Client: The target is a bacterial histidine phosphatase family protein: MLIIVRHGRTAANAKGLLQGRVDNPLDAQGLRQAELIANALGPIDVVVSSPLQRAIQTAEPLGLPCQVDERWIELDYGKWDEKPVSEITKEEWARWRSDSSFTPPGGESLVELDRRVAQACEDLLPEAERLNIAVFTHVSPIKSAVSWVLGVEKQISWNLNVAQAQITRIAIREGRPALVSFNETWHL

The starting minibinder is: GEEAYRSLLEQYREQRPFLVDPEDRRVLDEAYEELVDELWENDGESIAEFLEQTLWKVFMKLFASQLS

Predicted complex (target, then binder):
């Protein structure tokens, strides 16, 4: 099974700041969320994480070796990184929603993110059929992974809500992924 | 004015479906209602842009969890 977790809260989340490649740690609530996640995951054989602290720290309560895969890193917000989310204009947001090739200045498009996440999922697929793999990552990669499971070519990330510290579970049967659950928050 | 009210209403209607949490929806609803009251109690045309920007900032603060 492939089990995909959004990292716990950071101070930037609490303040409504954009967080792409900036390497913020979990705040106190985020650390509590990490403990709750660990109690909810069930048996885990393999841990994969984004290289960013907030993802790695969310995995730590499992007490298992953590494999870092750069392809699970958050969308690169470029020059928008660390700015208040409210500074995104209505016009910028409308363009971002309507054009999957749009990039924040110096950042990454959703198309580029979809490409790297799909490759990461494909690489894990054979092992995930036999083992429980927990992936610790961010809001944008999770939405991309769901699109990969569903086989949807149209951009659907804006149609998905992924809560902080949520769990999403994907079963693999005969090499085929199936979305078993999405956006679990019962443990929080 | 009437045009300012219509613009604020359209913005609110576009934003609300993006908020899944009932508490976030309540916060947006309350903010919208207060801004509509301000619009009618004042020269709505002169403050319309400020009210729209205020509602936009409230929405983006509530929606921030989906962007980072």
């Amino acid at each position: 099974m492939l089990i995909i977790v959004r990292h716990g809260r950071t101070a930037a989340n609490a303040k409504g700041l954009l967080q792409g490649r900036v390497d913020n740690p979990l705040d106190a609530q985020g650390l509590r969320q990490a403990e709750l996640i660990a109690n909810a995951l069930g048996p885990i054989d393999v841990v994969v994480s984004s290289p960013l602290q907030r993802a790695i720290q969310t995995a730590e309560p499992l007490g298992l070796p953590c494999q870092v895969d750069e392809r699970w890193i958050e969308l690169d917000y470029g020059k928008w990184d660390e700015k208040p989310v409210s500074e995104i204009t209505k016009e910028e947001w409308a363009r971002w929603r309507s054009d999957s090739s749009f990039t924040p200045p110096g950042g990454e498009s959703l198309v580029e993110l979809d490409r790297r996440v799909a490759q990461a999922c494909e690489d894990l697929l054979p092992e995930a059929e036999r083992l429980n793999i927990a992936v610790f990552t961010h809001v944008s990669p999770i939405k991309s992974a769901v699109s990969w499971v569903l086989g949807v070519e149209k951009q659907i990330s804006w149609n998905l809500n992924v809560a902080q510290a949520q769990i999403t579970r994907i079963a693999i049967r005969e090499g085929r992924p199936a979305l078993v659950s999405f956006n679990e928050t019962w443990h929080l | 004015g009437e045009e300012a009210y219509r613009s604020l209403l359209e913005q609110y209607r576009e934003q609300r479906p993006f908020l899944v949490d009932p508490e976030d929806r309540r916060v947006l609803d309350e903010a919208y209602e207060e801004l509509v009251d301000e619009l009618w109690e004042n020269d709505g045309e002169s403050i319309a842009e400020f009210l729209e920007q205020t509602l936009w900032k409230v929405f983006m603060k509530l929606f921030a969890s989906q962007l980072s």

Consultant: All structures and binding effects here are computed estimates, untested by experiment.

Client: Binder Ser65 hydrogen-bonds through its backbone to target Arg6, while Ser68 bonds to target Asn13, Leu17 and Gln19 and touches Leu18. Would swapping serine 65 to aspartate and serine 68 to asparagine be a step backward?

Consultant: No, a predicted step forward, and this mutant becomes the parent. Asp65 adds a salt bridge to target Arg6, and Asn68 keeps serine's bonds while resting against Asn13. Charge pairing and a fuller fit may both help.

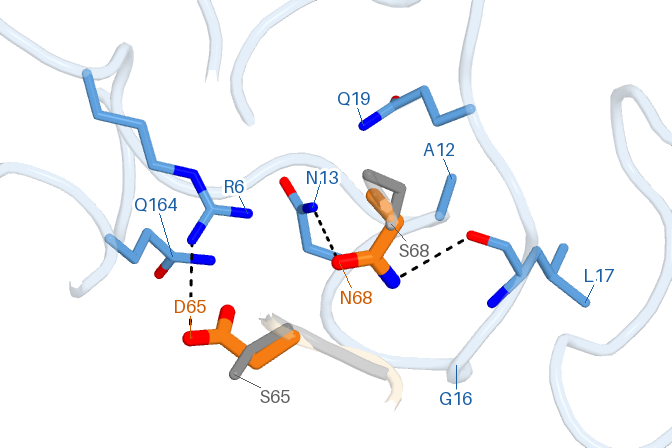
Serine 65 to aspartate and serine 68 to asparagine, old side chains gray and new orange, with target Arg6, Asn13 and Gln19 in blue. Throughout, dashed lines are the polar contacts of just the one model drawn; the text counts only contacts that most of the models share.

Client: Binder Gln66 hydrogen-bonds to target Lys143 and the Val162 backbone, between those two polar anchors. Tell me if aspartate 65 to histidine, glutamine 66 to leucine and asparagine 68 to leucine compromise binding.

Consultant: Yes, predicted binding is severely compromised, so the parent stays. No reliable complex emerges, plausibly because leucine side chains cannot hydrogen-bond and histidine lacks the negative charge.

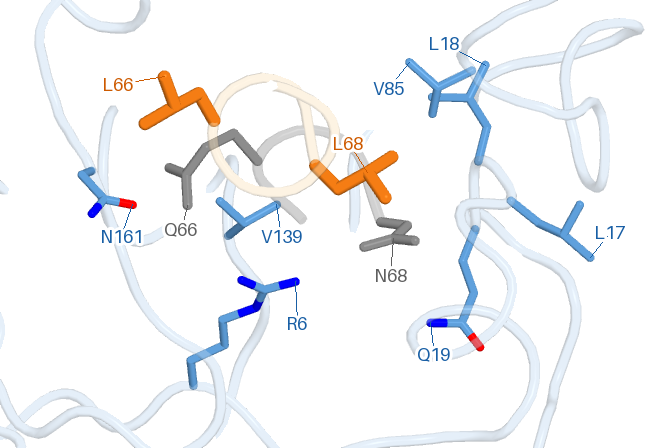
Glutamine 66 to leucine and asparagine 68 to leucine, near target Arg6, Gln19 and Asn161.

Client: Binder Glu52 pairs with target Lys90, Lys61 has no steady partner, and Ala64 touches target Gly16 and Val85. Should I expect glutamate 52 to methionine, lysine 61 to leucine and alanine 64 to lysine to leave binding intact, or change it?

Consultant: Expect a change for the worse, so the parent is kept. Met52 only grazes target Lys90, Leu61 stays unengaged, and Lys64 keeps alanine's partners. The salt bridge goes, but the contacts don't establish which swap is responsible.

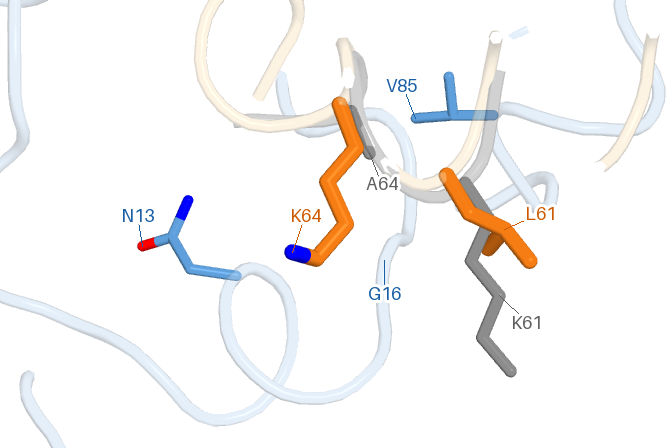
Lysine 61 to leucine and alanine 64 to lysine, with target Gly16 and Val85.

Client: Binder Glu14 and Gln53 lack steady contacts; Trp56 bonds to the target's Ile88 backbone and lies against Thr89, Lys90 and Trp93. Is it true that glutamate 14 to aspartate, glutamine 53 to aspartate and tryptophan 56 to histidine would leave binding unaffected?

Consultant: No, predicted binding rises, making this the new parent. Asp14 forms a salt bridge with target Arg97, Asp53 brushes Lys90, and His56 keeps tryptophan's contacts while adding a hydrogen bond to Lys90. Histidine's ring offers a second bonding nitrogen, though the new charge pair could matter as much.

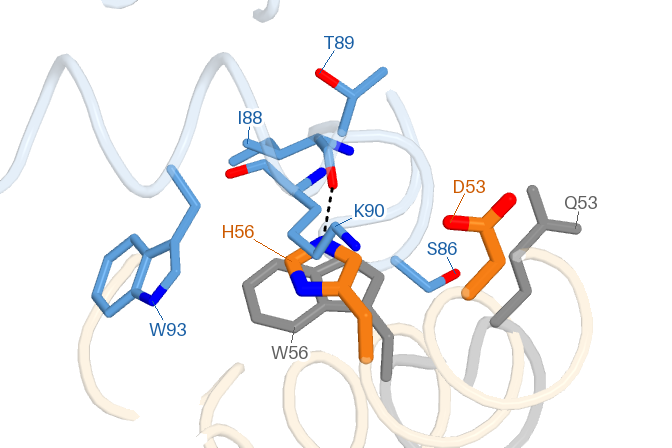
Tryptophan 56 to histidine and glutamine 53 to aspartate, with target Ile88, Lys90 and Trp93.

Client: Binder Phe18 lies against target Trp93, Arg97 and Trp158; Glu52 pairs with Lys90, and Asn68 bonds to Asn13. Is complex formation favoured or disfavoured by phenylalanine 18 to valine, glutamate 52 to aspartate and asparagine 68 to arginine?

Consultant: Strongly disfavoured in the prediction, with no dependable binding arrangement. Valine and aspartate may fall short of their partners, while arginine may crowd the space around the binder's tip. The parent stands.

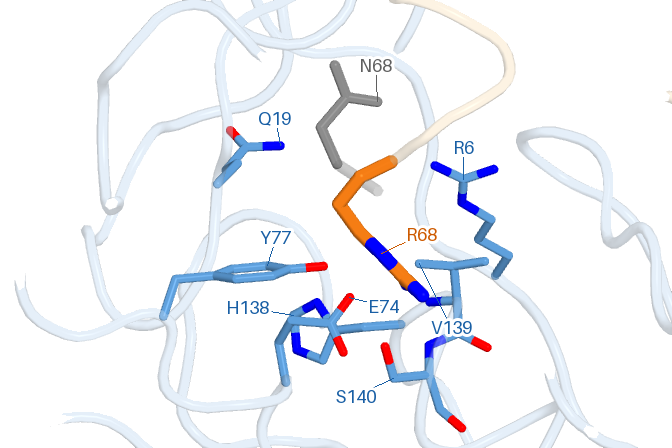
Asparagine 68 to arginine, overlaid on the parent's pose, near target Arg6, Glu74 and His138.

Client: Binder Val20 and Gln66 both touch target Asn161, and Phe18 meets the target's tryptophans. Would phenylalanine 18 to leucine, valine 20 to threonine and glutamine 66 to valine be a step backward?

Consultant: Yes, modelled binding worsens greatly, and the swaps are dropped. Thr20 gains a hydrogen bond to target Asn161, but Leu18 loses both tryptophans. Val66 loses target Val162 and bonds to Lys143 only through its backbone, and binder Asp65 loses its salt bridge. Those losses probably outweigh the gain.

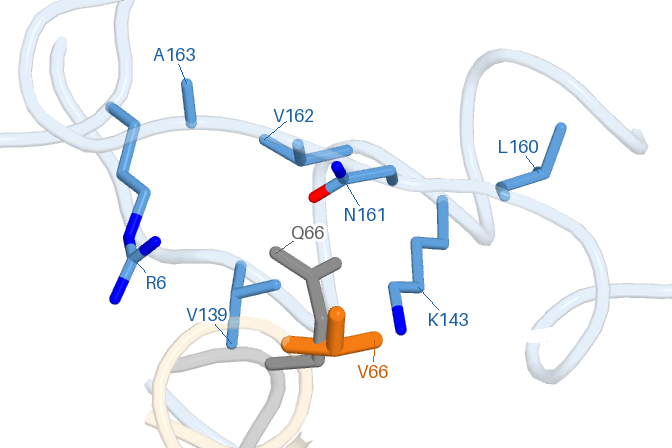
Glutamine 66 to valine, with target Lys143, Asn161 and Val162.

Client: Binder Leu67 nestles among target Val85, Trp96 and Trp158, while Phe18 and His56 both touch target Trp93. Tell me if phenylalanine 18 to tyrosine, histidine 56 to arginine and leucine 67 to valine compromise binding.

Consultant: Yes, heavily, by prediction, so the parent remains. The mutant cannot be placed with confidence. Valine may underfill the hydrophobic pocket, and the added hydroxyl or long charged side chain may fit poorly beside target Trp93.

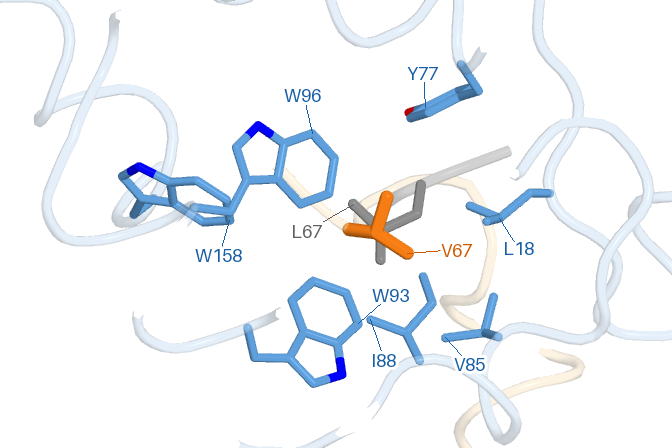
Leucine 67 to valine, with target Val85, Trp96 and Trp158.

Client: Binder Phe18, Glu52 and Gln66 engage target Trp93, Lys90 and Lys143, respectively. Should I expect phenylalanine 18 to valine, glutamate 52 to tyrosine and glutamine 66 to asparagine to preserve binding, or change it?

Consultant: Expect it to become much worse; the parent is unchanged. With no trustworthy complex, I can only infer that valine sacrifices aromatic contact and that asparagine, a carbon shorter, may miss glutamine's partners.

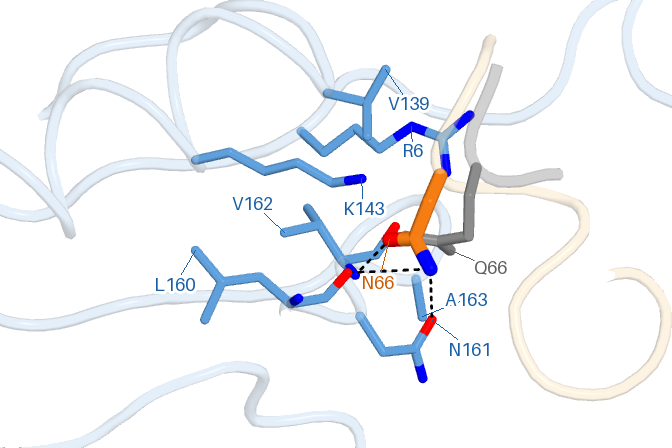
Glutamine 66 to asparagine, near target Lys143 and Val162.

Client: Binder Phe63 rests on target Trp93 and Trp158, and Asn68 on target Asn13 and Leu18. Is it true that phenylalanine 63 to aspartate and asparagine 68 to serine would leave binding unaffected?

Consultant: No, computed binding drops sharply, with no clear docking, so we keep the parent. Serine 68 is compatible with the starting complex, which casts suspicion on Asp63, a charge placed against aromatic rings.

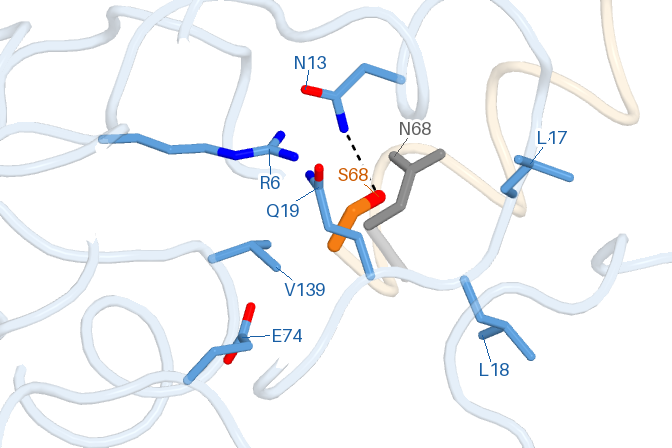
Asparagine 68 to serine, with target Asn13, Leu17 and Gln19.

Client: Binder Leu35, in the second helix, has no steady target contact, and Glu52 pairs with target Lys90. Is complex formation favoured or disfavoured by leucine 35 to alanine and glutamate 52 to methionine?

Consultant: Neither; predicted binding is about the same, and the parent stays. Met52 leans on target Lys90 while binder Glu49 takes over the salt bridge, albeit near the like-charged target Glu91. That handover may make Glu52 dispensable here.

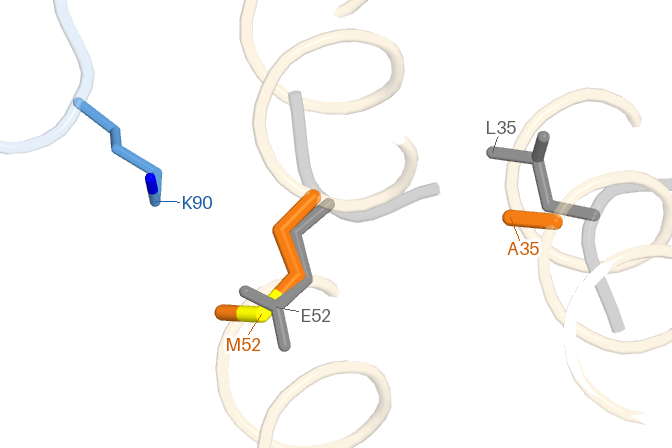
Leucine 35 to alanine and glutamate 52 to methionine, with target Lys90.

Client: Binder Asp65 engages target Arg6 and Gln164, and Leu67 sits against target Val85, Trp96 and Trp158. Would aspartate 65 to glutamate and leucine 67 to methionine be a step backward?

Consultant: Yes, a large one in predicted binding, so neither is kept. Glu65 loses the salt bridge and target Gln164. Met67 retains the pocket and adds target Leu18, but neighbouring Gln66 has its hydrogen bonds rearranged. Longer side chains may displace this segment despite their similar chemistry.

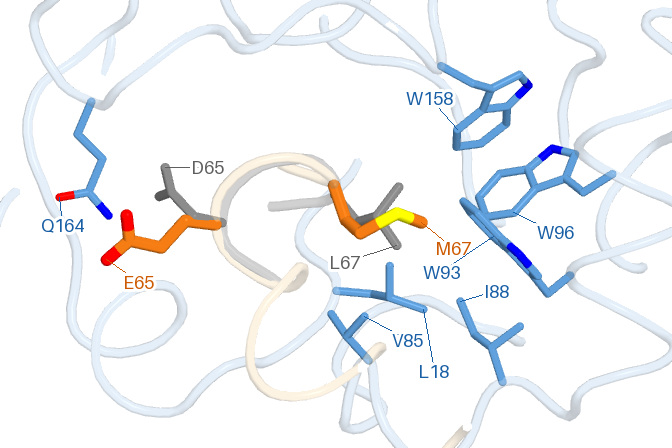
Aspartate 65 to glutamate and leucine 67 to methionine, with target Trp96, Trp158 and Gln164.

Client: Binder Gln11 skims target Lys90, and Phe59 lies against target Trp93. Tell me if glutamine 11 to glutamate and phenylalanine 59 to isoleucine compromise binding.

Consultant: Yes, modelled binding is far weaker, and the parent holds. Glu11 makes only glancing contacts, Ile59 hardly reaches target Trp93, and binder Phe18 loses that tryptophan too. Loosened aromatic packing is the likely cause.

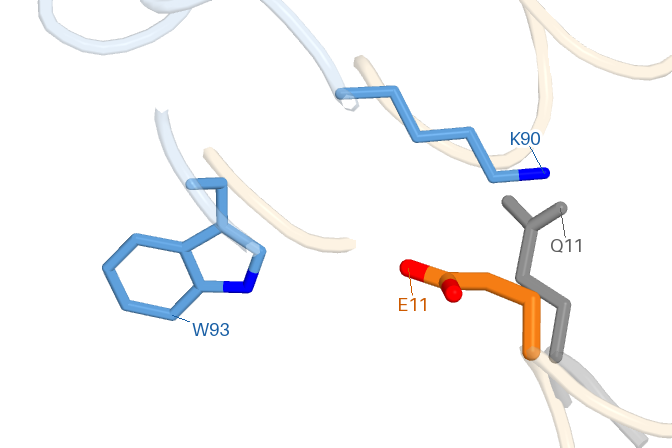
Glutamine 11 to glutamate, near target Lys90 and Trp93.

Client: Binder Met60 spans target Val85, Ser86, Ile88 and Trp93; Phe63 touches Trp93 and Trp158, and Ala64 touches Val85. Should I expect methionine 60 to isoleucine, phenylalanine 63 to tyrosine and alanine 64 to lysine to leave binding intact, or change it?

Consultant: Expect a steep decline, with no reliable complex; the parent carries on. Branching, a hydroxyl and a bulky charge could each disturb this close-fitting helix face.

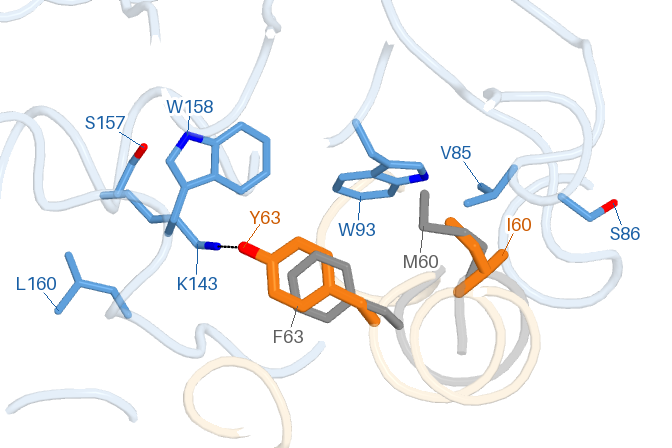
Methionine 60 to isoleucine and phenylalanine 63 to tyrosine, with target Val85, Trp93 and Trp158.

Client: Binder Leu67 bonds through its backbone to target Tyr77, and Asn68 bonds to target Asn13, Leu17 and Gln19. Is it true that leucine 67 to methionine and asparagine 68 to tyrosine would leave binding unaffected?

Consultant: No, predicted binding falls far below the parent's, so both are discarded. The placement is uncertain, but tyrosine may be too large for asparagine's polar niche, and methionine may contribute.

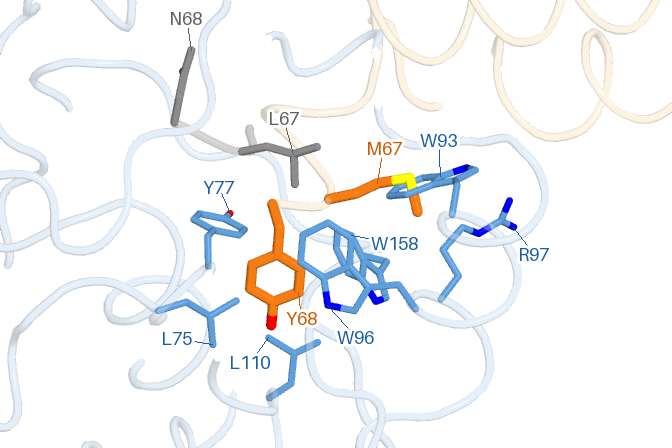
Leucine 67 to methionine and asparagine 68 to tyrosine, overlaid on the parent's pose, with target Tyr77, Trp96 and Trp158.

Client: Binder Phe18 and Met60 both contact target Trp93. Is complex formation favoured or disfavoured by phenylalanine 18 to valine and methionine 60 to arginine?

Consultant: Greatly disfavoured, as computed, leaving the parent in place. No convincing complex forms, perhaps because valine removes a ring while arginine brings charge to a largely nonpolar patch.

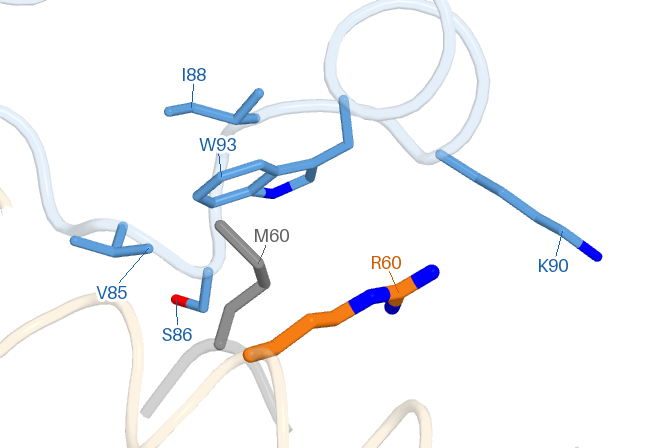
Methionine 60 to arginine, near target Val85, Ile88 and Trp93.

Client: Binder Phe18 also touches target Arg97, and Met60 target Ile88. Would phenylalanine 18 to glutamate and methionine 60 to lysine be a step backward?

Consultant: Yes, predicted binding worsens drastically, without a credible bound structure, and the parent stays. Burying charges probably costs more than any pairing with target Arg97 could repay.

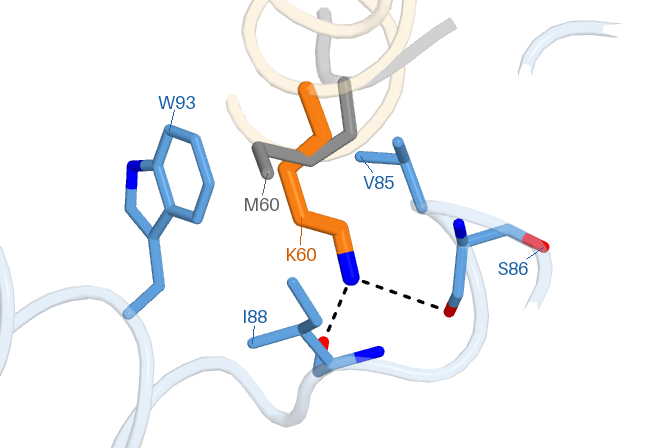
Methionine 60 to lysine, with target Val85, Ile88 and Trp93.

Client: Which design comes out best?

Consultant: The fourth mutant, carrying Asp14, Asp53, His56, Asp65 and Asn68, is predicted to bind far better than the start: GEEAYRSLLEQYRDQRPFLVDPEDRRVLDEAYEELVDELWENDGESIAEFLEDTLHKVFMKLFADQLN

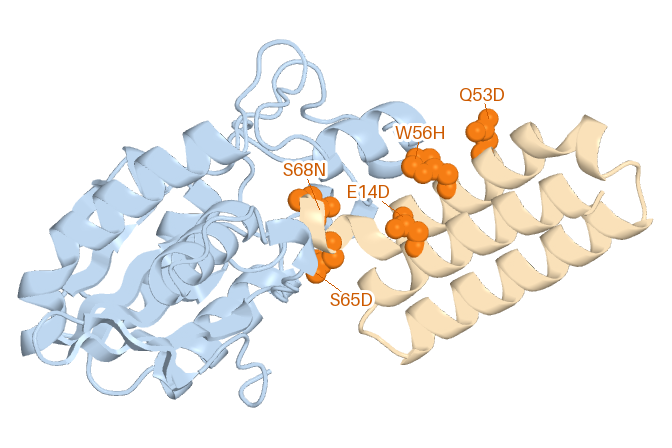
The final complex, target pale blue and binder pale orange, with side chains that differ from the start as orange spheres.

Client: What does this target want from a binder?

Consultant: The predictions favour a hydrophobic face ending in a precisely sized polar tip. Binder Phe18, Phe59 and Phe63 supply rings around target Trp93, Met60 adds flexible nonpolar contact, and Leu67 fits against target Trp96 and Trp158. At the tip, they favour a short acid at 65 for target Arg6, glutamine at 66 for Lys143 and Val162, and a compact amide at 68 for Asn13. Elsewhere, binder His56 bonds to the target's backbone and Asp14 pairs with Arg97, while positions 35 and 52 appear more forgiving.

They disfavour shrinking those rings, charging the hydrophobic face, changing side-chain length at 65 to 67, and adding bulk at 68. Because every mutant combines swaps, each single-position preference remains an inference.